# Side-chain preferences of a nanobody against the EXLDI protein

A tryptophan on a helix marks the site studied here on the EXLDI protein from Mycobacteriales. All three CDRs of the starting nanobody (VHH) reach it, while framework residues lie against the arginine-rich loop that follows. Every structure and outcome below is an in silico prediction, not a measurement.

Target sequence: MPNKTIYVADEDLPVLERAQQVAGGTISGAIIAALRDYVRAADYRDAGYEEVVVRDGPDGVRRKRFFGRPLADETEFDDETGNATERAIYEGRTGRIVLAVHHVDWEKFPIRRDRKPTGNWFKDLTGISSVRSLFTADLPDWGDYEVHVVDTVDELKDLVPQRLLERAIAAVRPDIEDLDV

Starting nanobody: QVQLQESGGGLVQAGGSLRLSCTTSGFTGGPYIISWFRQAPGEEREFVGAIKWPGGRTDYADSVKGRFTISRDNAKNTFYLQMNSLKTEDTAVYYCAKEEMIFGYRTYKLYTYWGQGTQVTVSS

Co-folded model of the target and the binder:
Amino acid sequence: MPNKTIYVADEDLPVLERAQQVAGGTISGAIIAALRDYVRAADYRDAGYEEVVVRDGPDGVRRKRFFGRPLADETEFDDETGNATERAIYEGRTGRIVLAVHHVDWEKFPIRRDRKPTGNWFKDLTGISSVRSLFTADLPDWGDYEVHVVDTVDELKDLVPQRLLERAIAAVRPDIEDLDV
Amino acid sequence: QVQLQESGGGLVQAGGSLRLSCTTSGFTGGPYIISWFRQAPGEEREFVGAIKWPGGRTDYADSVKGRFTISRDNAKNTFYLQMNSLKTEDTAVYYCAKEEMIFGYRTYKLYTYWGQGTQVTVSS
Repeated sequence: MPNKTIYVADEDLPVLERAQQVAGGTISGAIIAALRDYVRAADYRDAGYEEVVVRDGPDGVRRKRFFGRPLADETEFDDETGNATERAIYEGRTGRIVLAVHHVDWEKFPIRRDRKPTGNWFKDLTGISSVRSLFTADLPDWGDYEVHVVDTVDELKDLVPQRLLERAIAAVRPDIEDLDV
Repeated sequence: QVQLQESGGGLVQAGGSLRLSCTTSGFTGGPYIISWFRQAPGEEREFVGAIKWPGGRTDYADSVKGRFTISRDNAKNTFYLQMNSLKTEDTAVYYCAKEEMIFGYRTYKLYTYWGQGTQVTVSS
């Protein structure tokens, strides 16, 4: 068995000790397990898959992680309630399909009392109201989240609108015609 | 483009009532919040109250609870601030503002629009 030596700075030593405790085995075993995970993630990235984290459950308190590539996404708005449904479809590394759903609940959007003006008040007086100069805000946890895992994209037919399903199918199986020119 | 127009300000005696209007134009179709703020000379802007649309939920500053009410004209894009039992410390310029959100992928954008203001003066 070849020996390998690594330098460990004093500030990093607690990480190795903790890894050995968690692994319940040798430090060498813990290091190799971590390196296998690192190489696997790099190989997936080279194949076009990225680490994706999605939320699940009420207010998205659960998080789920997988390697996937995006296929399609869509947001539907309901003007009568102010609610929205966001759907994102991914292909996982095993070929299985992940549907992430976010039911945006307008009632949970807070009234903010301490807003700063985002622009010059007097610009609104002139009718030059591209003064919608506002920045993207971080979203609070809104409404409910769902995660569905299916074996094929066609199994989403009862879970997503037809147009979103068709976009996801096209992303899985691109229809490419060779032009004889 | 979104525009807001306040009206209904004026002079009123303490204990009296006044109704302000905020008319919006340039409708974009998304959900929004209409808020009232006020600013007295030499002071910072103060939150008065707000109403969410759709849904109609309201919130009020403690200093005006029970005296001020926000409502919507069902047929129009007009919101009202009904001010009752007015006090001299309610004297200020009153502004309406609209906060509208546009949803994006995993984020949203907030747009805030301000009216020009209307003066309310409460005399003793």

Numbering runs sequentially along each chain and follows no antibody convention. Edits always refer to the binder, and each mutant is built on and compared with the best design so far.

## 1. P54R and Y111V

Binder P54, in CDR2, rests against target E80, T81, G82 and W106, and its backbone hydrogen-bonds to that tryptophan. Binder Y111, in CDR3, contacts target L134. Together, P54R and Y111V are predicted to be deleterious, and the starting design stays. The mutant cannot be placed reliably, but a long, charged arginine may fit poorly where a compact proline sat.

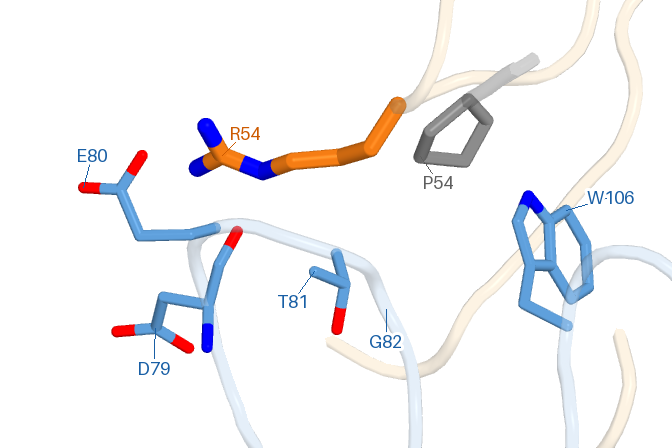
P54R beside target E80, T81, G82 and W106, with the old side chain gray, the new one orange and target residues blue. Dashes in these pictures mark polar contacts in a single prediction; some don't hold up in repeat predictions, and the text doesn't count them.

## 2. K52V, F103A and T112V

K52V removes a CDR2 lysine that hydrogen-bonds to the backbone of target W106, E107 and F109. In CDR3, F103A removes a ring lying on target V104 and W142, and T112V alters a residue that grazes target R115 and V131. The predicted effect is neutral, and the edits are not kept.

Binder V52 loses the hydrogen bonds but retains the lysine's packing against target W106 and I111, while binder A103 meets target F77. A new salt bridge from binder R106 to target D73 may help offset the losses.

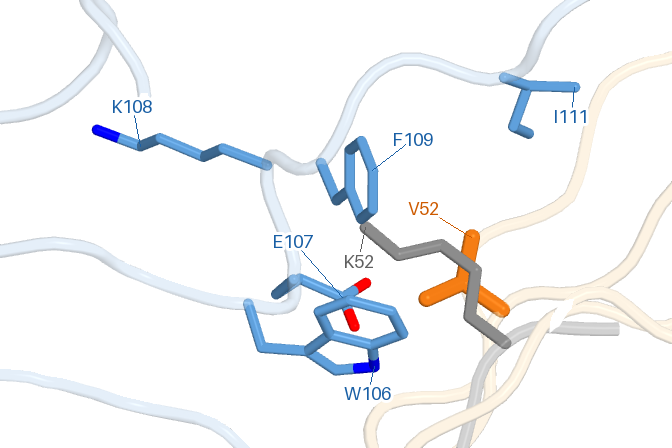
K52V with target W106, E107, F109 and I111.

## 3. P31E, I33L and R106V

In CDR1, P31 touches target W106, and I33 sits among target W106, F109 and I111. Binder R106, in CDR3, only skims target V52, E86 and Y90. With all three replaced, the modelled interaction gets much weaker, and the mutant is dropped. No dependable structure emerges, though added charge and altered branching beside a hydrophobic patch are plausible causes.

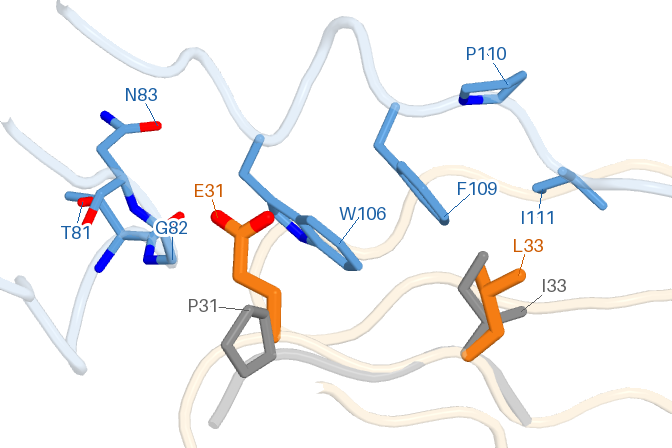
I33L and P31E, laid onto the earlier design's pose, near target W106, F109 and I111.

## 4. A50I and M101Q

A50I enlarges a CDR2 residue facing target I111. M101Q puts an amide in place of a CDR3 methionine that touches target W106, F109 and W142. The predicted effect is negative, so neither is retained. The binding geometry is uncertain; crowding at the first position or a polar group among aromatic rings at the second could be responsible.

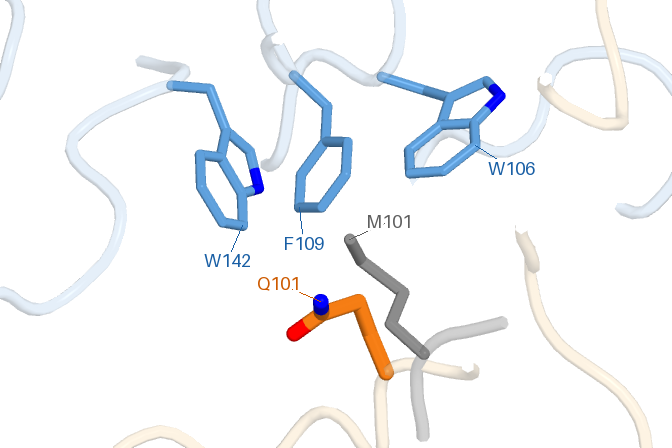
M101Q with target W106, F109 and W142.

## 5. K52I, W53Y and F103L

These edits replace the lysine bonded to the target backbone, its CDR2 neighbour at the edge of target W106, and the phenylalanine on target V104 and W142. The combination is predicted to be strongly deleterious and is discarded. There is no trustworthy pose to interpret. Losing the lysine's bonds and the phenyl ring seems an insufficient explanation, since mutant 2 tolerates both.

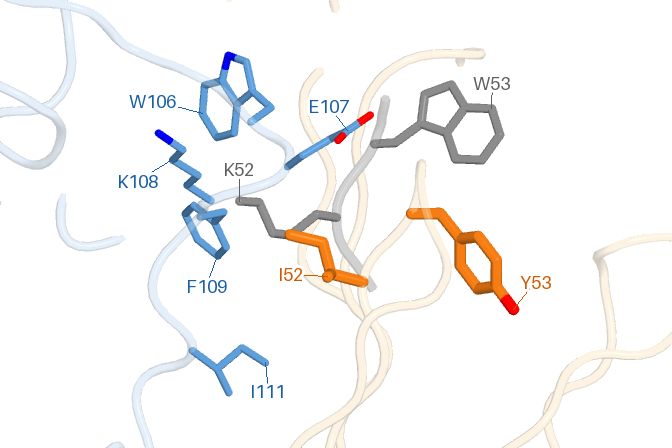
K52I and W53Y near target W106, E107, F109 and I111.

## 6. A50K, R57Y and K109L

In CDR2, A50 lies against target I111, and R57 brushes target E107 and I111. Binder K109, in CDR3, has marginal contact with target T136. The edits weaken the modelled interaction and are set aside.

Binder K50 and Y57 both meet target I111, and the lysine hydrogen-bonds to the backbone of target R112, while binder L109 finds no stable partner. The nanobody shifts, however, and its I33 and F47 lose target I111. The new contacts may therefore displace better ones.

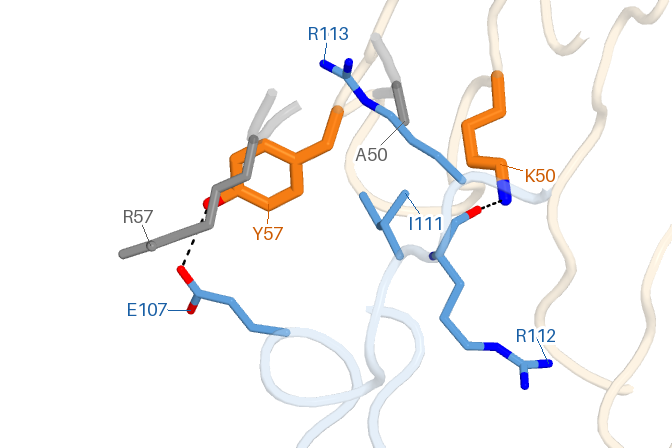
R57Y and A50K with target E107, I111, R112 and R113.

## 7. T58W and Y105N

T58W enlarges a CDR2 residue that hardly reaches target I111, and Y105N shortens a CDR3 residue resting on target D73. The pair is predicted to be neutral and is not adopted. Both new side chains make only faint contact, and a shift in pose separates binder Y111 and Y113 from target L134 and R132. These peripheral contacts appear to contribute little in this arrangement.

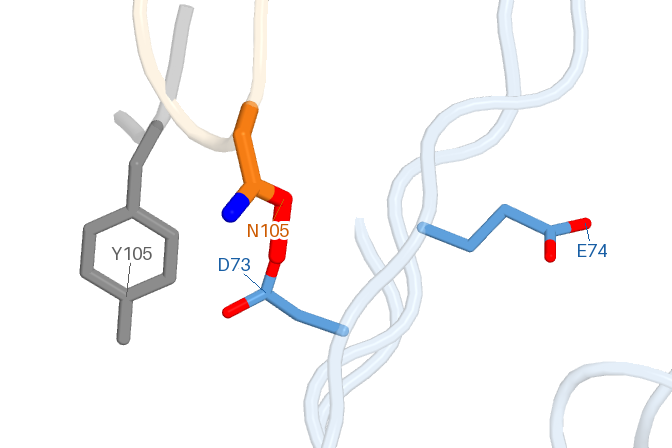
Y105N near target D73 and E74, with the old binder laid onto the new pose.

## 8. I33L and P54Y

I33L moves a branch point beside target W106, F109 and I111, while P54Y replaces the proline against the target's E80 to G82 stretch and W106. The modelled interaction gets weaker, and the starting design stands. The mutant has no well-defined placement. Each position has already figured in an unfavourable prediction, so either edit could carry the cost.

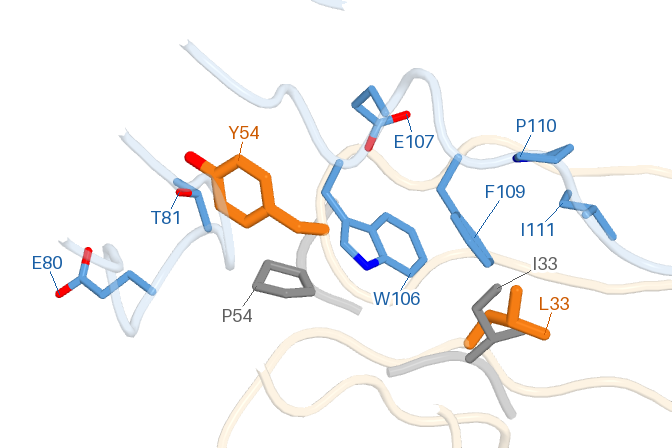
P54Y and I33L with target E80, T81, W106, F109 and I111.

## 9. Y108L and L110W

Both edits fall in CDR3. Binder Y108 touches target L139 and W142 and shares a backbone hydrogen bond with target A137; binder L110 contacts target F109 and A137. Predicted binding is essentially unchanged, and neither edit is carried forward.

Binder W110 spreads across target F109, R112, L139 and P140, whereas binder L108 keeps only target W142. The pose also moves, parting binder F37 from target R115. Gains and losses probably cancel.

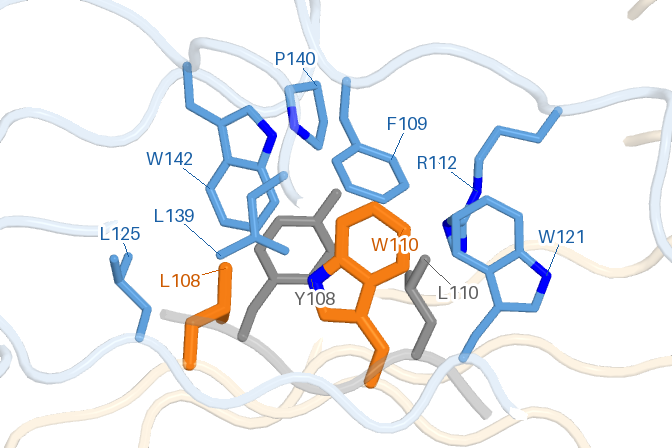
L110W and Y108L with target F109, R112, L139, P140 and W142.

## 10. E99D and L110F

E99D shortens the CDR3 glutamate that forms a salt bridge with target R115, and L110F makes the residue on target F109 and A137 aromatic. The predicted effect is neutral, leaving the starting design in place. The aspartate preserves the salt bridge, and the phenylalanine still meets target F109. This suggests that charge and hydrophobicity, respectively, matter more here than exact size.

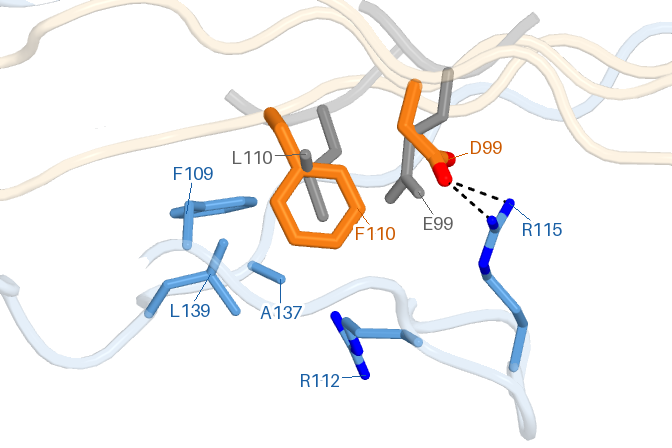
L110F and E99D with target F109, R115, A137 and L139.

## 11. I33E, W53Y and Y113V

Binder I33 occupies the patch formed by target W106, F109 and I111, with binder W53 at its margin. Binder Y113, in CDR3, leans on target R132. The modelled interaction holds about steady after the edits, which are not kept.

Binder E33 still touches target I111, and adds a hydrogen bond to the backbone of target R112 and a salt bridge with target R115. The other edited positions keep their partners. Polar bonds to the target loop may compensate for lost packing against the aromatic rings.

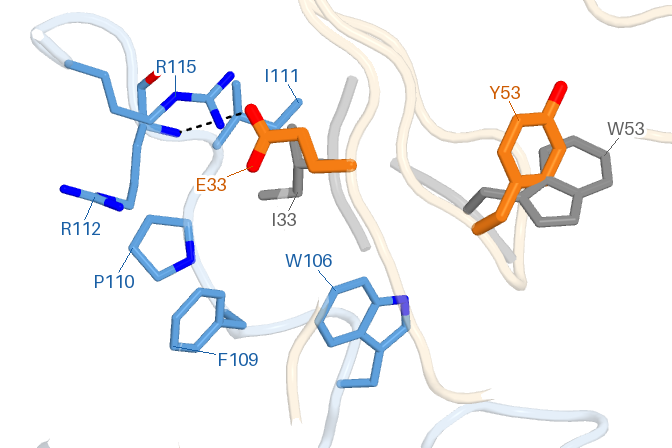
I33E and W53Y with target W106, F109, I111, R112 and R115.

## 12. K52Y, P54S and R57F

These CDR2 edits remove the lysine that bonds to the target backbone, the proline beside target T81 and W106, and the arginine close to target E107. The predicted effect is strongly negative, and the mutant is rejected. Without a credible pose the cause stays open, although losing a rigid proline while adding two bulky rings could disturb the loop's fit.

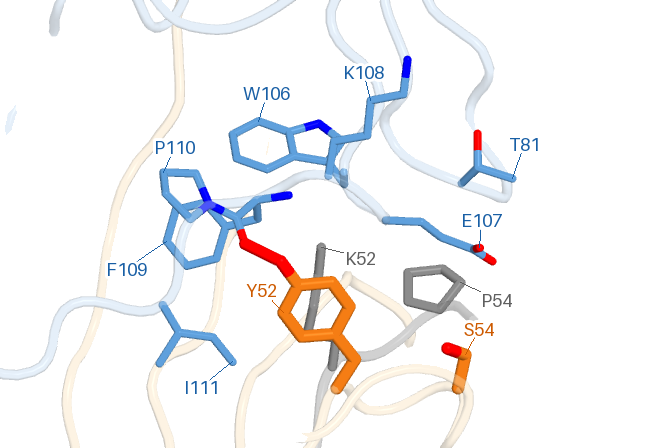
K52Y and P54S near target T81, W106, E107, F109 and I111.

## 13. G29R, P31W and K52H

In CDR1, G29 has no lasting contact with the target, and P31 sits on target W106. Binder K52 grips the backbone at and just beyond that tryptophan. Replacing all three is predicted to be deleterious, and the edits are abandoned. The complex is too uncertain to supply contacts, but a large indole at binder position 31 might crowd the target's own.

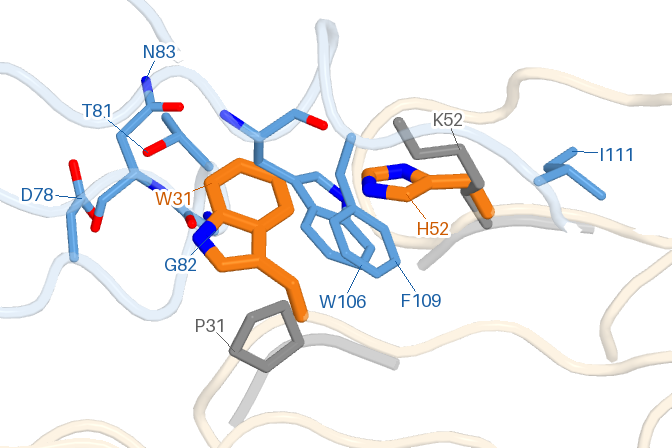
K52H and P31W, laid onto the earlier design's pose, near target T81, W106, F109 and I111.

## 14. M101L, Y105P and T112I

All three positions belong to CDR3. Binder M101 contacts target W106, F109 and W142, binder Y105 rests on target D73, and binder T112 lightly touches target R115 and V131. The modelled interaction gets stronger, and this mutant becomes the best design so far.

Binder I112 now packs against target R115 and F135 and makes a backbone-to-backbone hydrogen bond with target S133. Binder L101 retains target W106 and F109, and binder P105 stays on target D73. The added contacts of the isoleucine offer a likely explanation, but no mutant separates its contribution from the others.

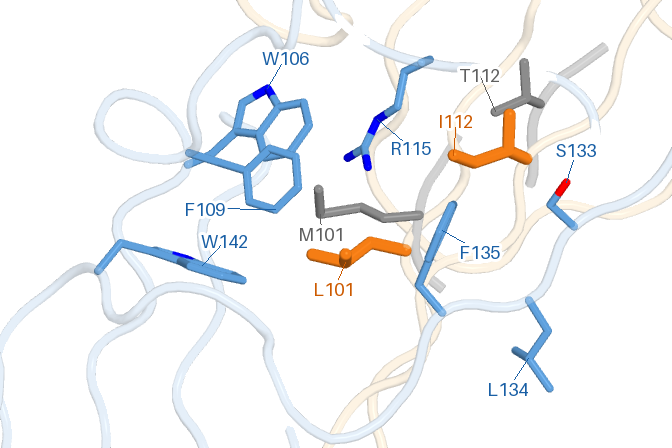
T112I and M101L with target W106, F109, R115, S133 and F135.

## 15. P31I and Y32V

In the new background, binder P31 contacts target F77 and W106, and its CDR1 neighbour Y32 just reaches the tryptophan. The edits are predicted to be deleterious, so mutant 14 remains the best design so far.

Binder I31 keeps only target W106, and binder V32 has no consistent partner. As the pose shifts, binder I33 and K52 lose their packing on the tryptophan, and the lysine loses its bond to target F109. The original CDR1 pair may help position these other residues.

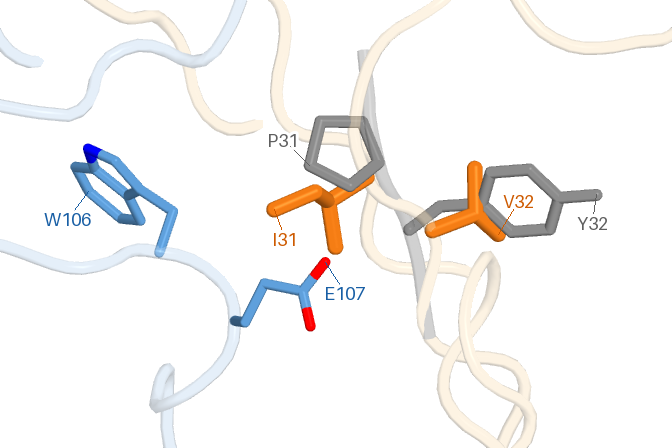
P31I and Y32V near target W106 and E107, with the old binder laid onto the new pose.

## 16. P105Y and Y108S

P105Y returns tyrosine to the CDR3 position touching target D73, and Y108S trims a side chain that now lies on target L139. The pair is predicted to be beneficial, and both edits enter the best design so far.

Binder Y105 settles on the target's strands, contacting V54, E86, A88, A100, H102 and Y145 and hydrogen-bonding to the backbone of R55. Binder S108 and the backbone of binder G104 hydrogen-bond to target E86, although some contacts are lost, including that of binder L101 with target F109. The same tyrosine reaches only target D73 in the starting design, so its value seems to depend on context. The small serine may let CDR3 rearrange towards the strands.

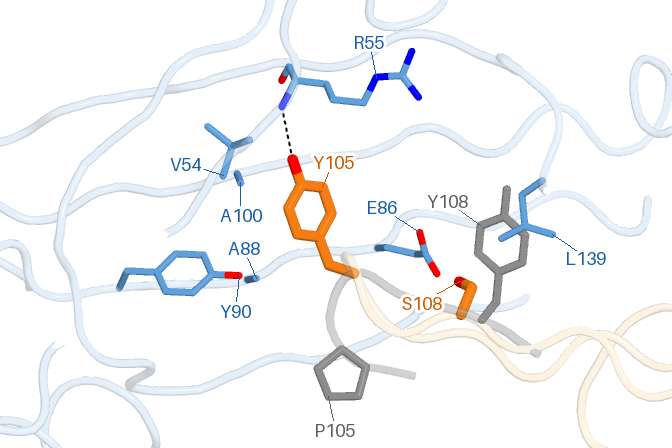
P105Y and Y108S with target V54, R55, E86, A88, A100 and L139.

## 17. A50E, P54V and G55K

Within CDR2, A50 faces target I111, P54 meets target E80, T81 and G82 while its backbone bonds to target W106, and G55 makes no persistent contact. The modelled interaction becomes much weaker with these edits, and none is retained. No reliable arrangement is obtained. A charge beside the target isoleucine, or a changed loop shape once proline and glycine are gone, could account for the result.

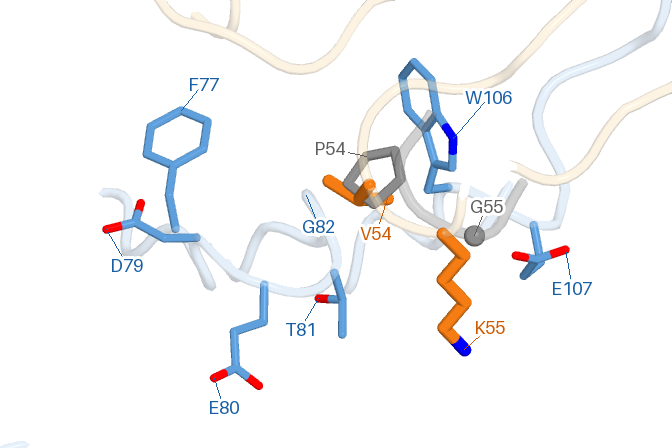
P54V and G55K near target E80, T81, G82 and W106.

## The final design and what the predictions favour

Mutant 16 is the best design overall, differing from the start by M101L, Y108S and T112I. Its predicted interaction is much stronger than that of the start, and its interface is modelled with moderate confidence.

Final nanobody: QVQLQESGGGLVQAGGSLRLSCTTSGFTGGPYIISWFRQAPGEEREFVGAIKWPGGRTDYADSVKGRFTISRDNAKNTFYLQMNSLKTEDTAVYYCAKEELIFGYRTSKLYIYWGQGTQVTVSS

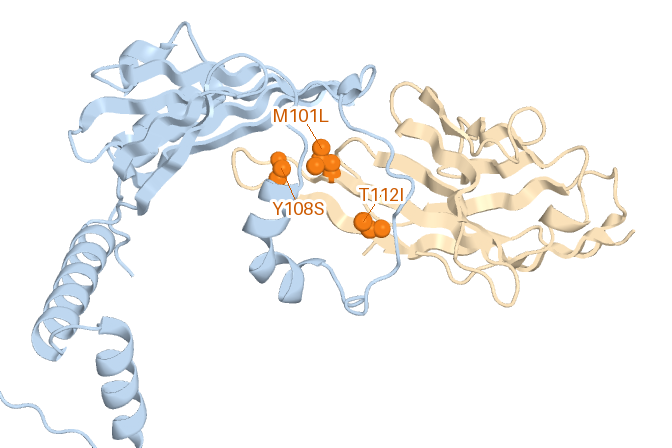
The whole final complex, with the target pale blue, the binder pale orange and the side chains that differ from the start as orange spheres.

Around target W106, F109 and I111, the predictions favour compact, nonpolar binder residues at P31, I33, A50 and P54, with binder K52 donating hydrogen bonds to the target backbone. Valine at binder position 52 and glutamate at 33 are each tolerated in one combination. The target's R113 and R115 pair with the acidic binder residues D59 and E99, while the framework aromatics F37, F47 and W114 cover the same target loop.

In CDR3, the favoured pattern places aromatic F103 and Y105 on the target's strands, with a small hydrogen-bonding S108 beside target E86. Aliphatic binder residues L101, L110 and I112 meet target W142, F109 and R115, respectively.

The predictions argue against replacing binder P31 or P54, or enlarging binder A50, since every mutant that does so fares worse. Leucine at binder position 33, glutamine at 101, and isoleucine, tyrosine or histidine at 52 also appear only in unfavourable mutants. Because every mutant combines edits, these preferences are inferred from combinations and are not established for any single residue.